Substitutions in a minibinder designed against RuvC

A helical methionine, flanked by a tyrosine and lying near an exposed β-strand edge, marked the binding site on the target, the Holliday junction nuclease RuvC from Actinomycetota. All structures and binding outcomes described here were computed, and none was measured.

Target sequence: MSGHRVVGLDLSMTATGVALWDGTTVTVKLKGTGDQRLIGLRDALAYMVDGSELAVIEDMPARLQANAAKAVGFVHGTVRTLLLDLRVPYAAVSPATLKAYATGKGNADKTAMAIAALKRAGLEFGDDNECDAWWLRMAGLDWLGRPEFSLPAAQRDRLIKATWPVPKGNPS

Starting binder sequence (77 residues): KTYTFKNPFPGPEISLSPELPDLNEEDKKKLIGAMEFLRDGLIAYSYKKVEDKKEREKKIKEIKENTKEMIEDVRSQ

Folding the sequences together gives this model.
Amino acid sequence: MSGHRVVGLDLSMTATGVALWDGTTVTVKLKGTGDQRLIGLRDALAYMVDGSELAVIEDMPARLQANAAKAVGFVHGTVRTLLLDLRVPYAAVSPATLKAYATGKGNADKTAMAIAALKRAGLEFGDDNECDAWWLRMAGLDWLGRPEFSLPAAQRDRLIKATWPVPKGNPS
Amino acid sequence: KTYTFKNPFPGPEISLSPELPDLNEEDKKKLIGAMEFLRDGLIAYSYKKVEDKKEREKKIKEIKENTKEMIEDVRSQ
Repeated sequence: MSGHRVVGLDLSMTATGVALWDGTTVTVKLKGTGDQRLIGLRDALAYMVDGSELAVIEDMPARLQANAAKAVGFVHGTVRTLLLDLRVPYAAVSPATLKAYATGKGNADKTAMAIAALKRAGLEFGDDNECDAWWLRMAGLDWLGRPEFSLPAAQRDRLIKATWPVPKGNPS
Repeated sequence: KTYTFKNPFPGPEISLSPELPDLNEEDKKKLIGAMEFLRDGLIAYSYKKVEDKKEREKKIKEIKENTKEMIEDVRSQ
């Protein structure tokens, strides 16, 4: 069993980013309208997350317009229920914590997140949601003591701002 | 380049967007492994969602053919 069984999830009603156990990123697009899309999202993610040691999701933004907050809440509720049903431990990492981890700045934009991934790992992504999902996976691996590359200690220390379902791993 | 799985079911579209042509042989193997993983997931879902054996076999064939085409394209890079 690989110590790499960590999945990253950048949740959205329209285009969810997923970083798989091997670091490959995928996009899950929900077609159509209405709540039936939540069933499709759950079913697609169930296969991708089942058996994970840890799932890392980006938490909801603190402030959203009422309609956006409702849609985001439906997606997060669906996915959190799935992870609980599958007994997959998960952490919710705030957008600001993830940005500070990846770039050193909690208010970094999407371009800064992509540049940091290129700088640290030599990777580019087709969508911002895949980049963010990948960074979420990197944060989870780092928390477990299995970082794939070096980051400044000040950036790594930002992970303590999240609530983790498992103890911090020892450095290897 | 974007590789999109033809999902024969009403529901989500799953895609991979690898950075080509920068794939070395190790990266190609990893991408093919991910495609095989996603193929197997769609096959498992067919068994869960489609009760009619004949219809299920048709959908599984479509999934396998689509995946094979994408894998062959990756190998040609």

The binder's second strand paired with the target's edge strand at Thr27 and Lys29, while its first helix lay across target Thr24, Asp43, Tyr47 and Met48. Each mutant was made from, and compared with, the best design so far, called the template.

(1) Pro12→Glu replaced a proline in the binder's pairing strand that rested against target Val28 and Gly40. The mutant ranked far worse and was set aside. No reliable bound arrangement was obtained, so its contacts were unknown. A valine and a glycine offer little to compensate a carboxylate for the water it loses, and this probably made the site a poor place for a charge.

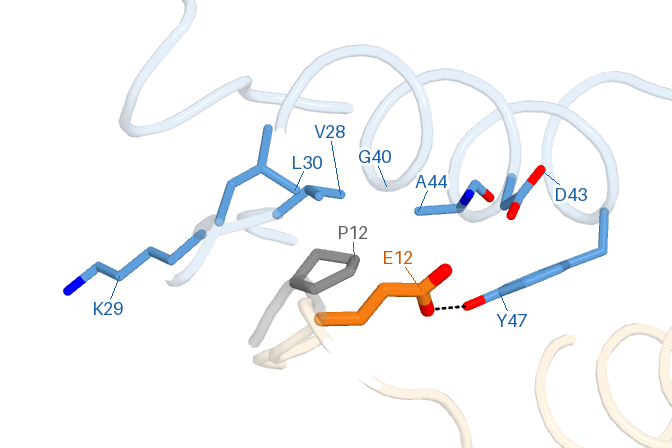
Pro12→Glu is shown with the old side chain in gray, the new one in orange and target residues, including Val28, Gly40 and Ala44, in blue. The close-ups each come from a single predicted structure, whose polar contacts are dashed; the discussion ignores those that don't recur across predictions.

(2) Glu19→Gln altered a binder loop residue that lay against target Glu124, with the two negative charges close together. Predicted affinity rose, and the mutant became the template. Gln19 hydrogen-bonded to target Thr25 and the backbone of Gly23, touched Leu123, and paired its own backbone with that of Glu124. Binder Leu20 also reached target Leu123, although binder Lys49 now sat near the like-charged target Arg42. The amide likely relieved the repulsion and supplied a hydrogen-bond donor at almost the same size, letting the loop settle.

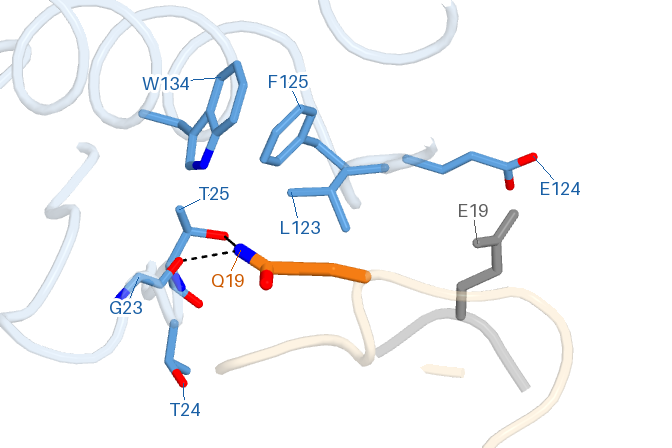
Glu19→Gln is shown near target Gly23, Thr25, Leu123 and Glu124, with the earlier binder laid onto the new pose.

(3) Ile14→Lys changed the binder strand residue that contacted target Met48. The substitution was predicted to be strongly deleterious, and Ile14 stayed. The mutant could not be placed on the target with confidence. Presumably the methionine's surroundings suited a hydrophobic, β-branched side chain, which also favors strand structure, much better than a flexible cation.

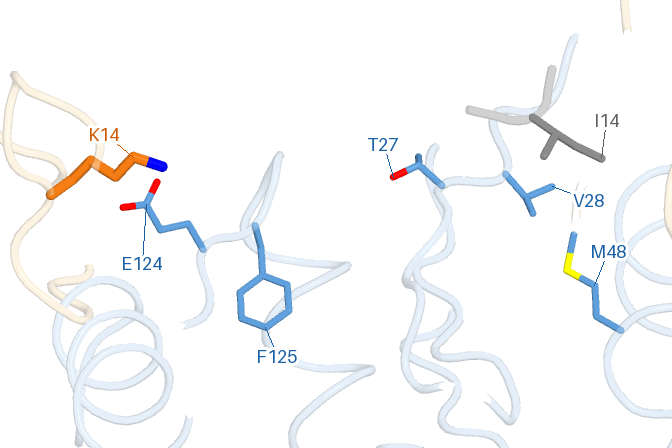
Ile14→Lys is shown near target Thr27, Val28 and Met48, with the mutant laid onto the template's pose.

(4) Leu38→Met exchanged a binder helix residue that only grazed target Val26 and Met48. Predicted affinity fell sharply, so the leucine was retained. Met38 packed against target Met48, while binder Gln19 lost its hydrogen bond to target Thr25. These small changes did not explain so large an effect, although leucine's branched shape may have mattered for seating the helix.

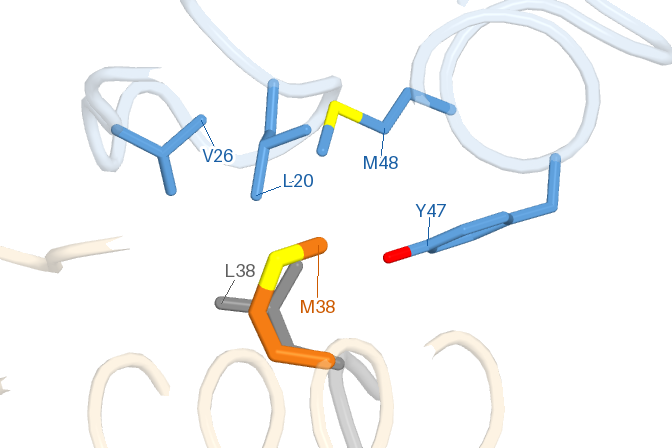
Leu38→Met is shown with target Leu20, Val26, Tyr47 and Met48.

(5) Lys49→Phe removed a binder helix lysine that formed a salt bridge with target Asp43 but also lay close to Arg42. The change was predicted to be neutral and was not carried forward. The phenyl ring leaned on Asp43. Losing an attraction and a repulsion together may have left the balance about where it was.

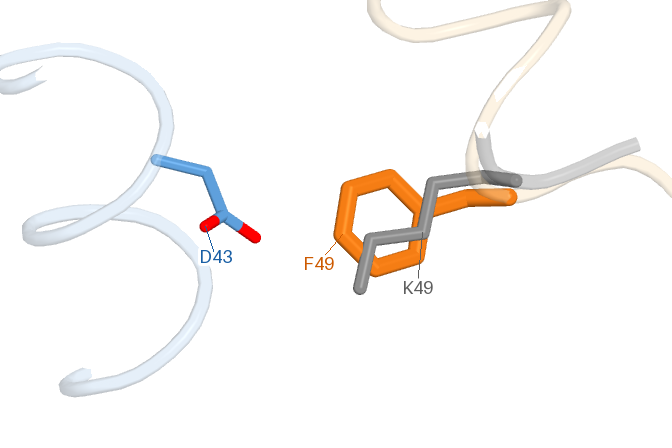
Lys49→Phe is shown beside target Asp43.

(6) Glu13→Asp and Tyr45→His were made together. Binder Glu13 had paired through its backbone with target Lys29 and touched Lys31, and binder Tyr45 had rested on target Asp43. The double mutant was expected to be a much weaker binder, and neither substitution was kept. Asp13 preserved the backbone bond but no longer reached Lys31, while His45 still met Asp43. The binder shifted, breaking the hydrogen bonds from its Gln19, Lys30 and Phe37 to target Thr25, Asp22 and Tyr47, respectively. Either shorter side chain, or both, could have unsettled the fit.

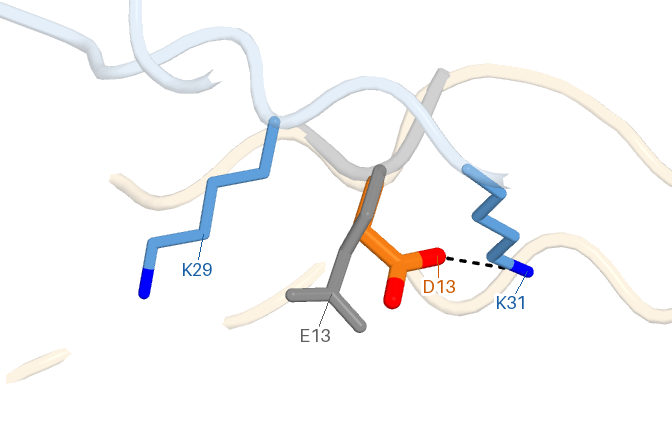
Glu13→Asp is shown with target Lys29 and Lys31.

(7) Ser17→Pro affected a binder loop residue in slight contact with target Thr25 and Gly126. It ranked far worse than the template, which was retained. Pro17 pressed against Thr25 and the binder moved, gaining contacts from its Asn7, Glu13 and Ile14 to target Tyr47, Lys29 and Val26, respectively. However, binder Gln19 lost its hydrogen bonds to target Gly23, Thr25 and Glu124. Proline's restricted backbone probably prevented the loop from presenting that glutamine.

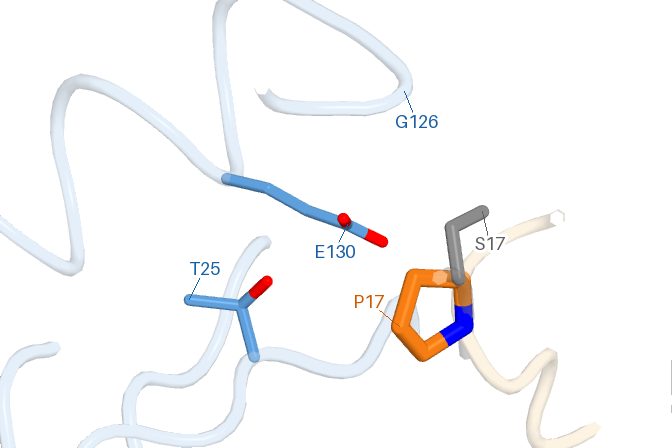
Ser17→Pro is shown with target Thr25, Gly126 and Glu130.

(8) Ala34→His replaced a binder helix alanine that sat against target Thr24. This was predicted to be very harmful, and the alanine remained. The modelled complex was too uncertain to interpret. A plausible reason was that the helix approached the target closely enough here to admit a methyl group but not an imidazole ring.

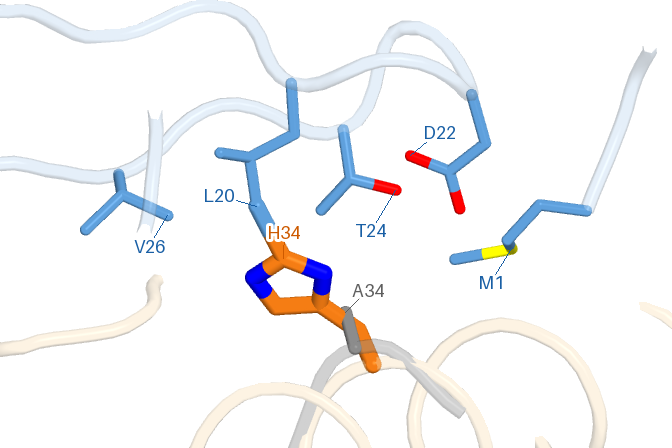
Ala34→His is shown among target Met1, Leu20, Asp22, Thr24 and Val26.

(9) Pro12→Val changed the binder strand proline, which in this template touched target Val28, Leu30 and Gly40. The mutant ranked better and became the template, carrying Gln19 with it. Val12 packed against Gly40, and the adjacent binder Gly11 gained a backbone hydrogen bond with target Lys31. The hydrogen bonds from binder Gln19 to target Thr25 and from binder Phe37 to target Tyr47 were lost. Valine suits a β-strand better than proline and, unlike glutamate, is nonpolar, so it likely extended the pairing without burying a charge.

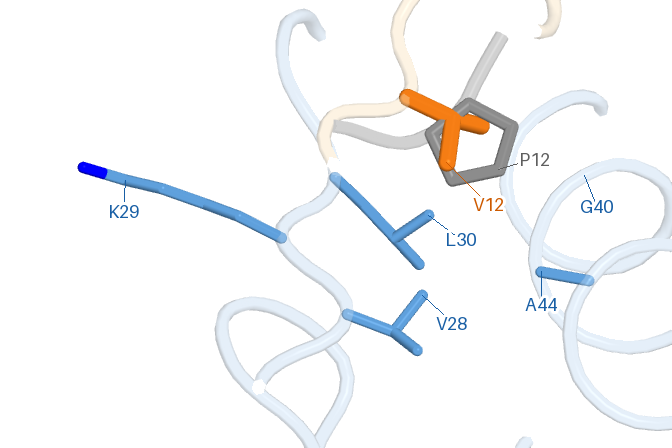
Pro12→Val is shown with target Val28, Lys29, Leu30, Gly40 and Ala44.

(10) Gly41→Asp added a side chain where the binder helix had only brushed target Tyr47. Predicted affinity fell, and the glycine was kept. Asp41 lay against the tyrosine, but binder Tyr45 lost a hydrogen bond to target Asp43, and binder Gln19 lost contact with target Leu123. Binder Lys49 was also no longer near target Arg42. Fitting a carboxylate against an aromatic ring may have cost more than the added contact returned.

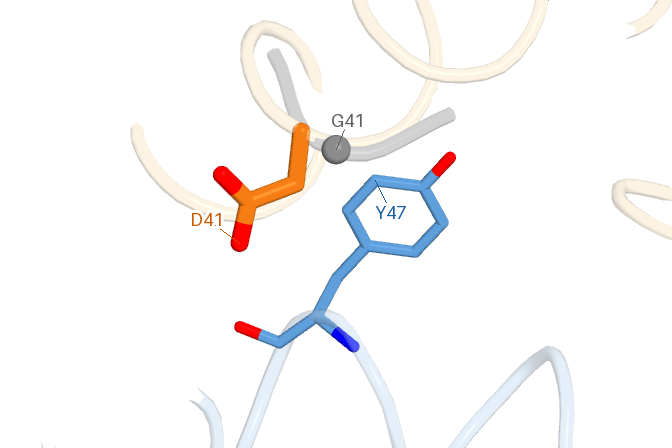
Gly41→Asp is shown beside target Tyr47.

(11) Glu13→Asn replaced a binder strand residue that by now formed a salt bridge with target Lys31, besides its backbone bond to Lys29. The substitution was predicted to be harmless but no improvement, so the template stood. Asn13 kept the backbone bond and gave up Lys31, while binder Gln19 regained its hydrogen bond to target Thr25. The salt bridge thus seemed dispensable, as solvent-exposed ion pairs often are, or its loss was offset by the restored bond.

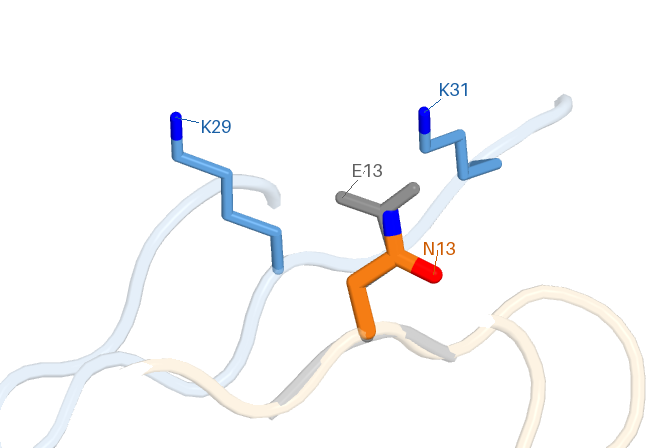
Glu13→Asn is shown with target Lys29 and Lys31.

(12) Leu20→Thr and Lys30→Thr were combined. Binder Leu20 had touched target Leu123, and binder Lys30 had lain along target Asp22 and Gly23, hydrogen-bonding to the Asp22 backbone. Predicted affinity was essentially unchanged, and the pair was not adopted. Both threonines made only glancing contact, and binder Gln19 no longer touched Leu123. The lost interactions apparently contributed little, although opposing effects of the two substitutions could not be excluded.

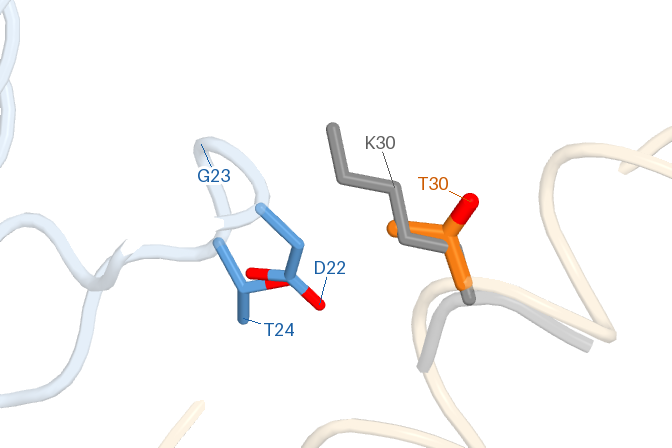
Lys30→Thr is shown with target Asp22, Gly23 and Thr24.

(13) Phe37→Trp enlarged the binder helix ring that covered target Leu20, Tyr47 and Met48. The mutant ranked about level with the template, which kept Phe37. Trp37 maintained those contacts, reached target Met1 and hydrogen-bonded through its backbone to Tyr47. The bond between binder Gln19 and target Thr25 also returned. This hydrophobic patch seemed to accept either aromatic ring, and the extra contacts brought no evident advantage.

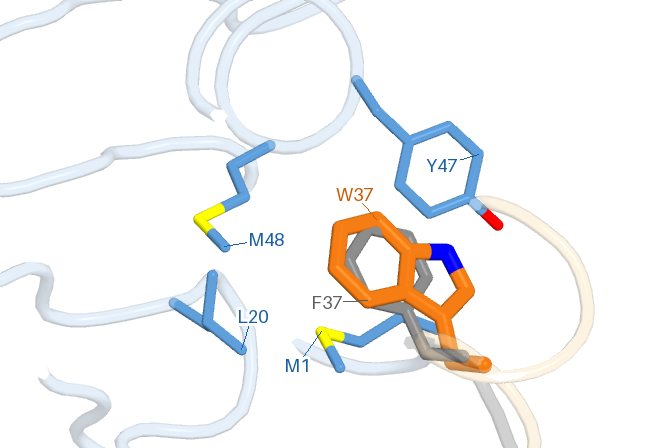
Phe37→Trp is shown with target Met1, Leu20, Tyr47 and Met48.

(14) Glu13→Asp was paired with Phe37→Asp. Binder Glu13 had engaged target Lys29 and Lys31, and binder Phe37 had covered target Leu20, Tyr47 and Met48. A large fall in predicted affinity followed, leaving the template unchanged. Asp13 retained both the backbone bond and the salt bridge, whereas Asp37 lost the hydrophobic contacts and sat near the like-charged target Asp22. Binder Tyr45 gained contact with Tyr47. The contacts pointed to position 37 as the likelier cause, but Asp13 was also present in mutant 6 and was never tested alone.

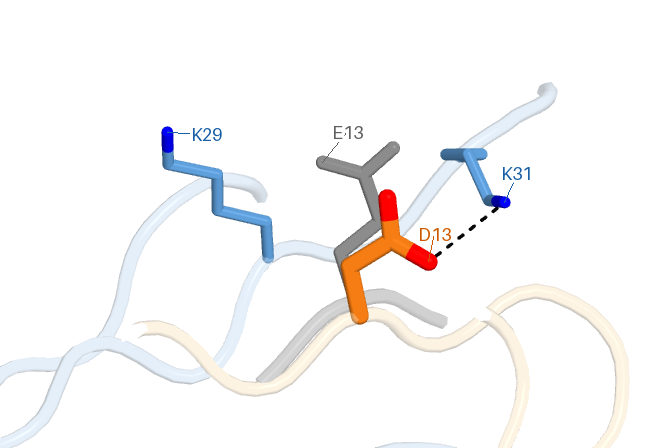
Glu13→Asp is shown in this mutant beside target Lys29 and Lys31.

(15) Phe9→Pro and Leu20→Lys altered two binder loop residues, the first touching target Asp43 and Ala44 and the second target Leu123. Together they were predicted to be beneficial, and the mutant became the template. Pro9 kept the earlier contacts and added target Gly40, while Lys20 still lay on Leu123. Binder Val12 gained contact with target Val28 and Leu41, and binder Ile14 with target Ala44. Binder Glu13 lost its salt bridge to target Lys31, and binder Tyr45 its hydrogen bond to Asp43. A compact proline may have let the strand sit more snugly, but neither substitution could be credited separately.

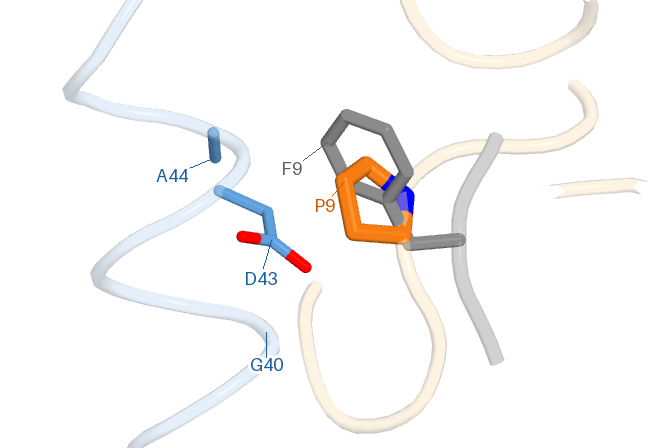
Phe9→Pro is shown with target Gly40, Asp43 and Ala44.

(16) Leu38→Asp and Gly41→Leu were introduced in the binder helix, where Leu38 contacted target Val26 and Met48 and Gly41 scarcely met target Tyr47. The mutant was expected to bind far more weakly and was discarded. No dependable complex emerged. A charge facing hydrophobic residues, crowding against the tyrosine, or both could have been responsible.

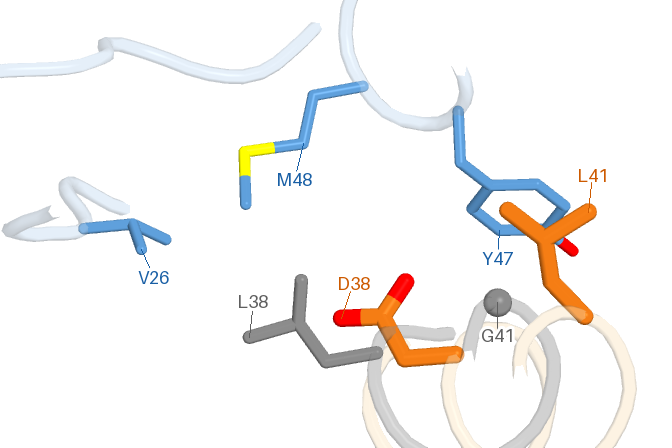
Leu38→Asp and Gly41→Leu are shown near target Val26, Tyr47 and Met48, with the mutant laid onto the template's pose.

The best design overall was mutant 15, which carried Phe9→Pro, Pro12→Val, Glu19→Gln and Leu20→Lys. It ranked far better than the starting binder, and its interface was predicted with confidence.

Final binder sequence: KTYTFKNPPPGVEISLSPQKPDLNEEDKKKLIGAMEFLRDGLIAYSYKKVEDKKEREKKIKEIKENTKEMIEDVRSQ

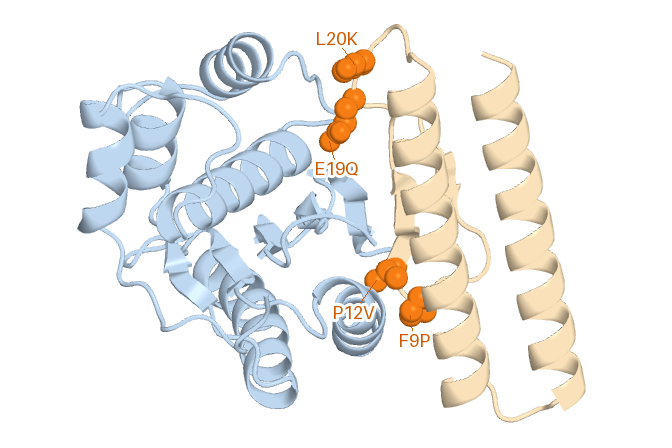
The whole final complex is shown with the target in pale blue, the binder in pale orange and the side chains that differ from the start as orange spheres.

The predictions favored a binder whose residues 11, 13 and 15 paired through the backbone with target Lys31, Lys29 and Thr27. They favored nonpolar, β-branched side chains between these, with Val12 against target Val28, Gly40 and Leu41, and Ile14 against Ala44 and Met48. In the following loop, a neutral, hydrogen-bonding Gln19 was preferred to an acid beside target Glu124. On the binder helix, they favored an aromatic residue at 37 and leucine at 38 over the patch around target Met48, with the small Ala34 and Gly41 facing target Thr24 and Tyr47. Binder Pro9 and Lys20 were favored as a pair, while Asn13, Phe49 and the combination of Thr20 and Thr30 were tolerated.

The predictions argued against charge at binder positions 12 and 14, proline at 17, a bulky residue at 34, methionine at 38 and aspartate at 41. With less certainty, because they appeared only in double mutants, aspartate at 13, 37 or 38, leucine at 41 and histidine at 45 were also choices to avoid.